User: The target is an antibiotic biosynthesis monooxygenase from Actinomycetota.

Target sequence: MLIVAGHLVLDPEDRDAHIVASTAAVRLARQAPGCLDFAVSADPVDLTRVNVFERWARAEDLDAFRATSGDPDDEPVDFSRIRHFEIEQYSIQDRSQRR

Starting nanobody, numbered sequentially: QVQLQESGGGLVQAGGSLRLSCAASGRDFSRLNIGWFRQAPGKEREFVAAVAGGNGSTYYADSVKGRFTISRDNAKNTVFLQMNSLKPEDTAVYYCAGAGSNNIYPPEDSMVYWGKGTQVTVSS

All structures and outcomes here come from prediction rather than measurement, and real binding may differ.

Are the binder replacements serine 101 to threonine and asparagine 103 to serine tolerated without loss of affinity?

Reply: Yes, and predicted affinity even improves. In the binder's CDR3 loop, Thr101 keeps the hydrogen bonds to target Ser69, and both it and neighboring Asn102 gain backbone bonds to target Thr68. Position 103 makes little contact either way. The loop may be better seated, though neither replacement can be credited alone. This mutant becomes the current lead.

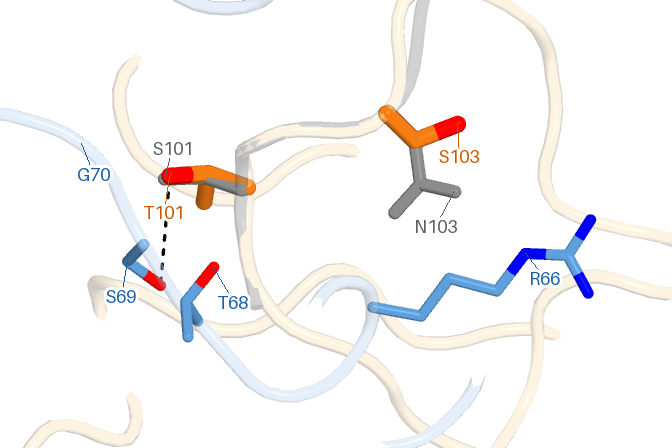
Serine 101 to threonine and asparagine 103 to serine near target Thr68 and Ser69, with old side chains gray, new ones orange and target residues blue. Throughout, dashed lines are the polar contacts of just the one model drawn; a bond that most other predictions lack is treated as absent in the text.

User: Do asparagine 55 to glycine, serine 110 to alanine and valine 112 to arginine leave binding intact?

Reply: No, predicted binding is badly impaired, and the model cannot place the binder reliably. In CDR2, Asn55 had hydrogen-bonded to the backbone of target Pro76 and Val77, which glycine has no side chain to do. Ser110 and Val112 both lay against target Arg66, which might repel an incoming arginine.

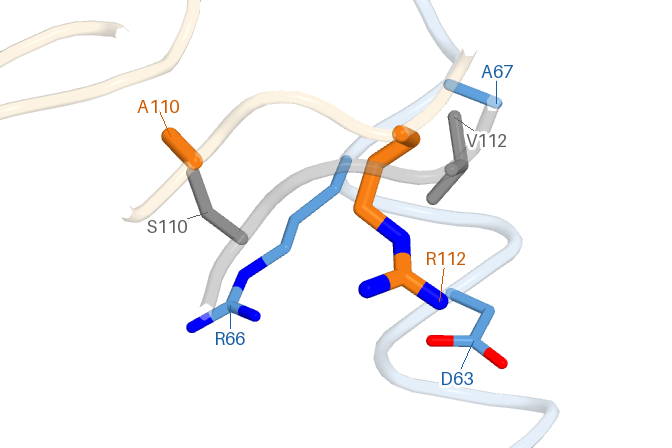
Valine 112 to arginine and serine 110 to alanine near target Asp63, Arg66 and Ala67.

User: Does the mutant with serine 57 to threonine, tyrosine 105 to glutamine and proline 107 to alanine outperform the current lead?

Reply: No, they are predicted to perform alike. Thr57 preserves the contacts with target Asp78 and Phe79. Gln105 loses tyrosine's hydrogen bond to target Glu54, while Ala107 shifts from target Phe79 to Phe85. New binder contacts with Phe79 may compensate. The lead stays.

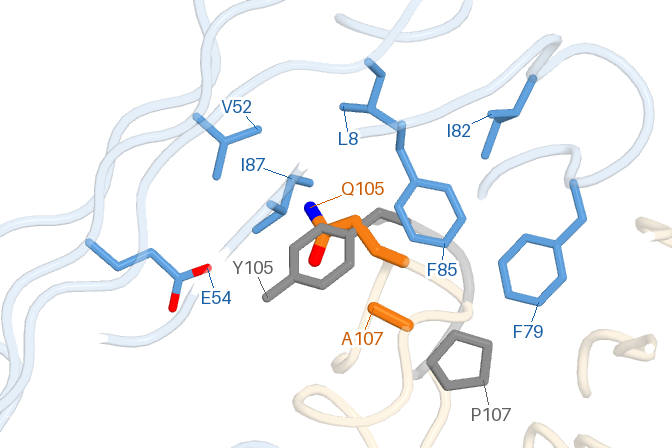
Tyrosine 105 to glutamine and proline 107 to alanine near target Glu54, Phe79, Phe85 and Ile87.

User: Would arginine 31 to glycine with tyrosine 59 to histidine push affinity up or down?

Reply: Down, the model predicts. In CDR1, Gly31 keeps a backbone bond to target Ser69 but loses arginine's packing on Ser69 and Pro72 and its bond to Gly70. His59 adds contacts with target Phe79 and Ile82, so the missing arginine is the likelier cause.

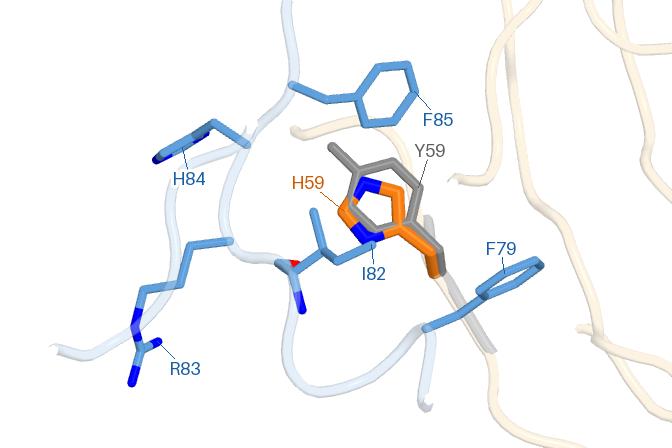
Tyrosine 59 to histidine near target Phe79, Ile82 and Phe85.

User: Briefly: isoleucine 104 to leucine and binding?

Reply: No clear predicted effect. Leucine keeps target Ser22 and trades His18, Val40 and Val77 for Ala25 and Phe38. This largely hydrophobic patch seems to accept either shape. The lead is unchanged.

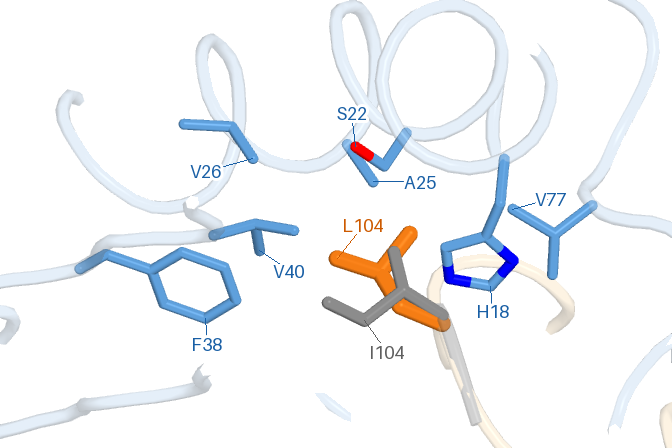
Isoleucine 104 to leucine among target Ser22, Ala25, Phe38 and Val40.

User: Is glycine 100 to alanine with serine 103 to glutamate neutral for binding?

Reply: No, it is predicted to be severely detrimental. Glu103 forms a salt bridge with target Arg66 but sits near the like-charged Glu54. Ala100 presses against target Ala67 and Thr68, and binder Thr101 loses its backbone bonds to Thr68 and Ser69. Crowding, repulsion or both could be responsible.

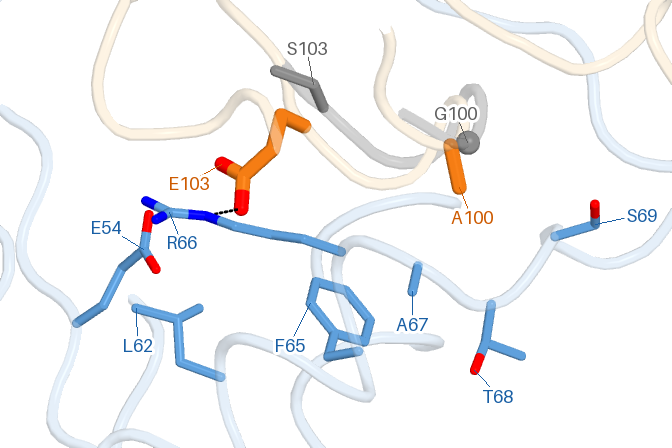
Glycine 100 to alanine and serine 103 to glutamate near target Glu54, Arg66, Ala67 and Thr68.

User: Can the binder take serine 110 to isoleucine and tyrosine 113 to valine without losing affinity?

Reply: No, predicted affinity falls sharply. Ile110 only grazes target Arg66, and Val113 loses tyrosine's faint contact with Ala67. Farther away, binder Asn33 and Ala52 come off target Phe79, suggesting that the nanobody shifts.

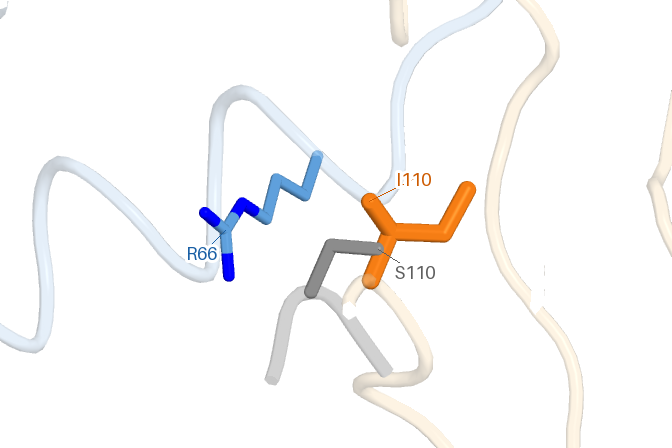
Serine 110 to isoleucine beside target Arg66.

User: Does glycine 100 to aspartate leave binding intact?

Reply: No, it greatly impairs predicted binding, leaving no dependable binding arrangement. Gly100 bonds backbone to backbone with target Arg66. That close approach probably leaves little room for a side chain, which also fits the alanine mutant.

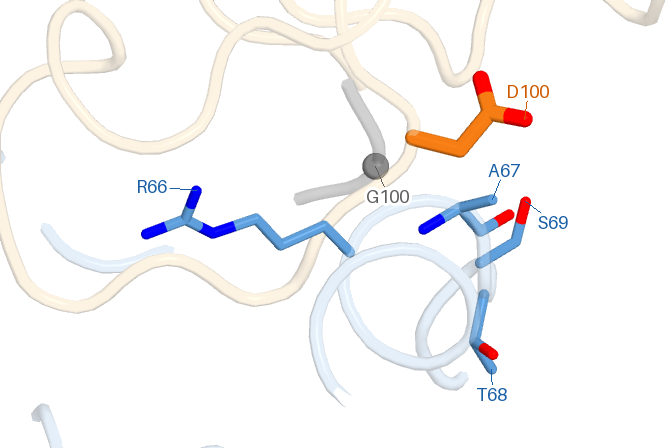
Glycine 100 to aspartate near target Arg66, Ala67 and Thr68.

User: Does serine 110 to alanine by itself outperform the current lead?

Reply: No, their predicted binding is similar, so the lead stays. Alanine rests against target Arg66 as serine did, so the hydroxyl seems dispensable. The earlier triple mutant containing it probably suffered from its replacements at 55 or 112.

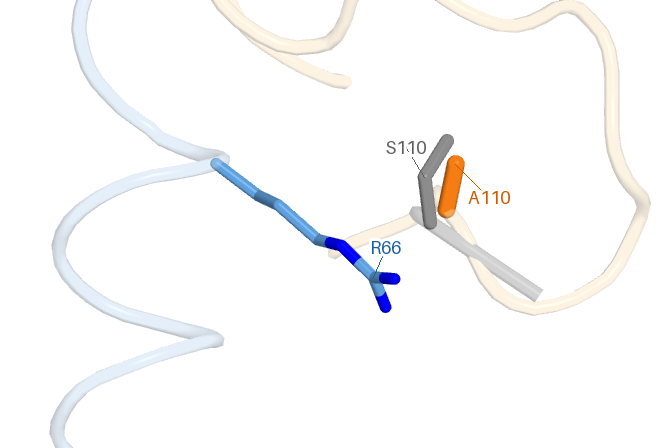
Serine 110 to alanine beside target Arg66.

User: In your opinion, does threonine 58 to tryptophan raise or lower affinity?

Reply: Neither, the predictions suggest. This CDR2 position holds target Ser80 through a backbone hydrogen bond, which survives. Tryptophan adds packing on Ser80 without evident benefit and is not kept.

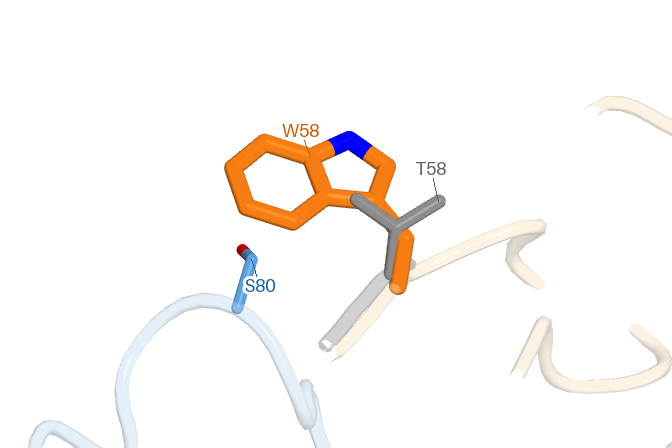
Threonine 58 to tryptophan beside target Ser80.

User: Briefly: isoleucine 104 to leucine, proline 106 to valine and serine 110 to alanine together?

Reply: They improve predicted binding. Leu104 meets target Ala25 and Phe38, while Ala110 hardly reaches Arg66. Val106 lies against target Phe79 and Phe85, where proline met Ile82 and Phe85, and binder Tyr105 gains target Val52 and Phe85. The other two were neutral singly, which points to valine suiting these aromatic rings, but the combination may matter. All three enter the current lead.

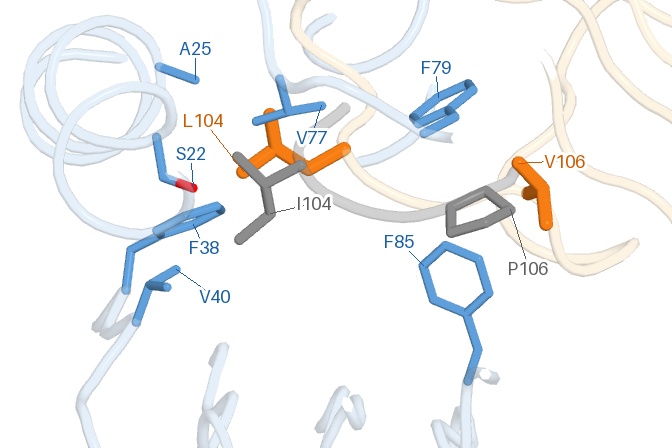
Isoleucine 104 to leucine and proline 106 to valine near target Ala25, Phe38, Phe79 and Phe85.

User: Is proline 107 to threonine a neutral change?

Reply: No, it is predicted to be beneficial, and it joins the current lead. Both residues touch target Phe85, so contacts do not explain the gain. Removing proline's ring may let the loop settle more comfortably.

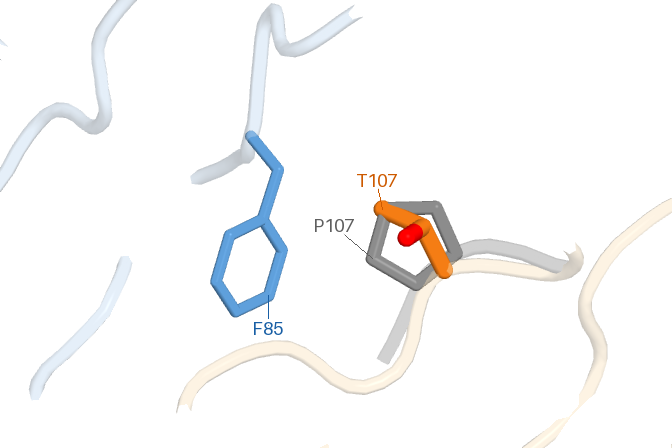
Proline 107 to threonine beside target Phe85.

User: Is serine 103 to asparagine tolerated?

Reply: Yes, with predicted affinity about unchanged. Serine now sits against target Arg66, whereas asparagine only brushes Arg66 and Phe79. Either small, uncharged side chain appears acceptable, and serine stays.

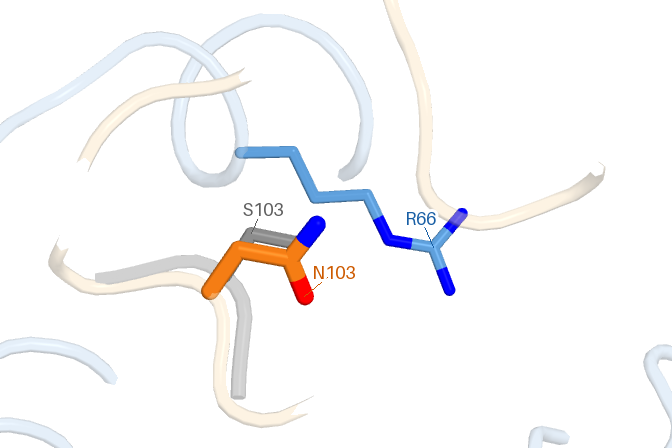
Serine 103 to asparagine beside target Arg66.

User: Does binding stay intact with glycine 100 to aspartate, serine 103 to arginine and tyrosine 105 to aspartate?

Reply: No, predicted binding is far worse, with no trustworthy placement. Asp100 was already damaging alone. Arg103 could also repel target Arg66, while Asp105 would swap a ring lying on target Val52, Phe85 and Ile87 for a negative charge near Glu54.

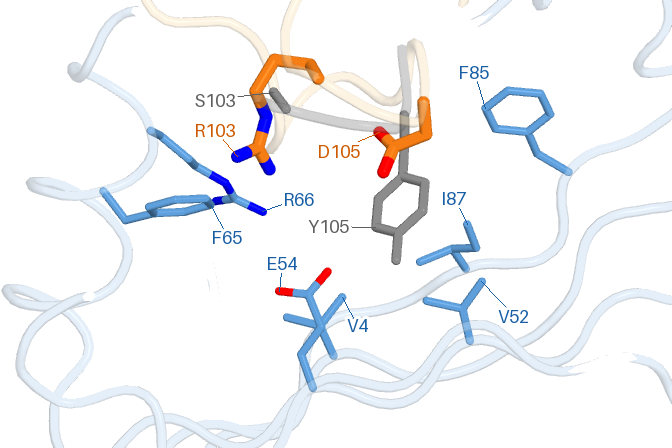
Tyrosine 105 to aspartate and serine 103 to arginine near target Glu54, Arg66, Phe85 and Ile87.

User: Does threonine 107 to arginine with alanine 110 to leucine beat the current lead?

Reply: No, it underperforms in the predictions. Arg107 gains a salt bridge with target Glu88, and Leu110 reaches target Val4 and Arg66. However, binder positions 106 and 107 both leave target Phe85, a loss that may outweigh the additions.

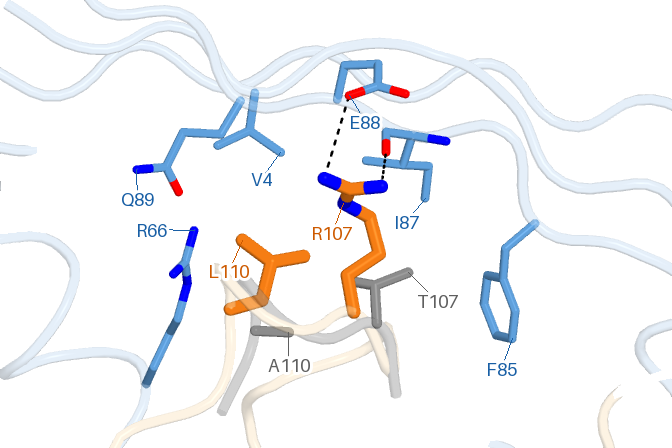
Threonine 107 to arginine and alanine 110 to leucine near target Val4, Arg66, Phe85 and Glu88.

User: Which way do serine 103 to aspartate and threonine 107 to arginine move affinity?

Reply: Down, by prediction. Asp103 scarcely contacts target Arg66. Arg107 again pairs with target Glu88 but also nears the positive Arg66, and binder Val106 again loses target Phe85. That repeated loss casts suspicion on arginine, though it is never tested alone.

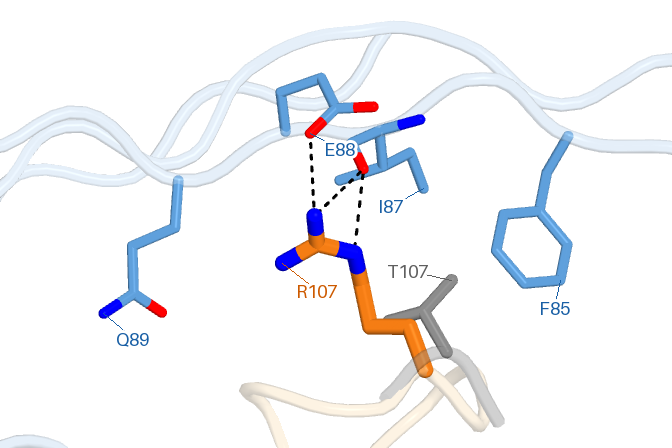
Threonine 107 to arginine near target Phe85, Ile87 and Glu88.

User: Briefly: alanine 99 to glycine and binding?

Reply: No appreciable effect is predicted. Both residues only skim target Arg66, so the methyl group seems to contribute little. Alanine stays.

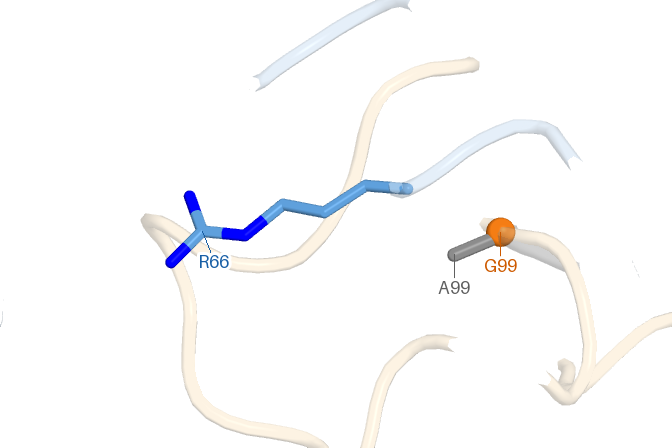
Alanine 99 to glycine near target Arg66.

User: Which design is best overall, and what does this target want?

Reply: The current lead, carrying Thr101, Ser103, Leu104, Val106, Thr107 and Ala110, is predicted to bind far better than the start, with a confidently modelled interface.

Its sequence: QVQLQESGGGLVQAGGSLRLSCAASGRDFSRLNIGWFRQAPGKEREFVAAVAGGNGSTYYADSVKGRFTISRDNAKNTVFLQMNSLKPEDTAVYYCAGAGTNSLYVTEDAMVYWGKGTQVTVSS

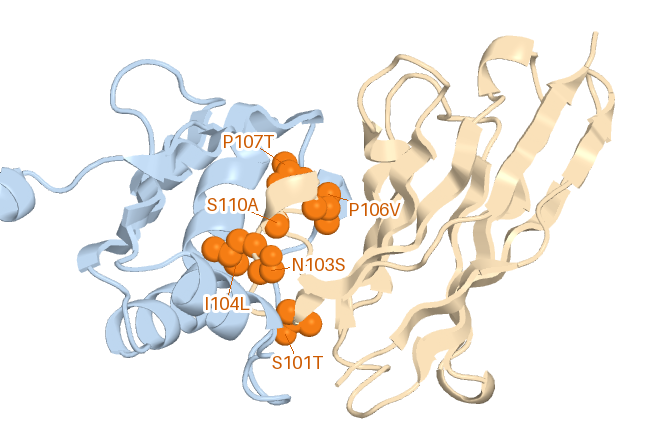
The whole final complex, with the target pale blue, the binder pale orange and side chains that differ from the start as orange spheres.

The predictions favor a CDR3 that hydrogen-bonds closely along target Arg66 to Gly70, using Gly100, Thr101 and Asn102, with support from binder Arg31. They also favor hydrophobic coverage: binder Leu104 on target Ala25 and Phe38, Tyr105 on Val52, Phe85 and Ile87, and Val106 on Phe79 and Phe85, with compact Thr107 alongside. In CDR2, binder Asn55, Ser57 and Thr58 bond to the target backbone between Pro76 and Ser80, while Tyr59 adds aromatic packing.

The clearest thing to avoid is aspartate at binder position 100, and probably any side chain there. Charge at 103, arginine at 107 or 112, bulk at 110 and removal of Arg31 are also suspect, although each appears only in combinations. Every mutant that gains a salt bridge is predicted to bind worse, so close fit seems to matter more here than added charge.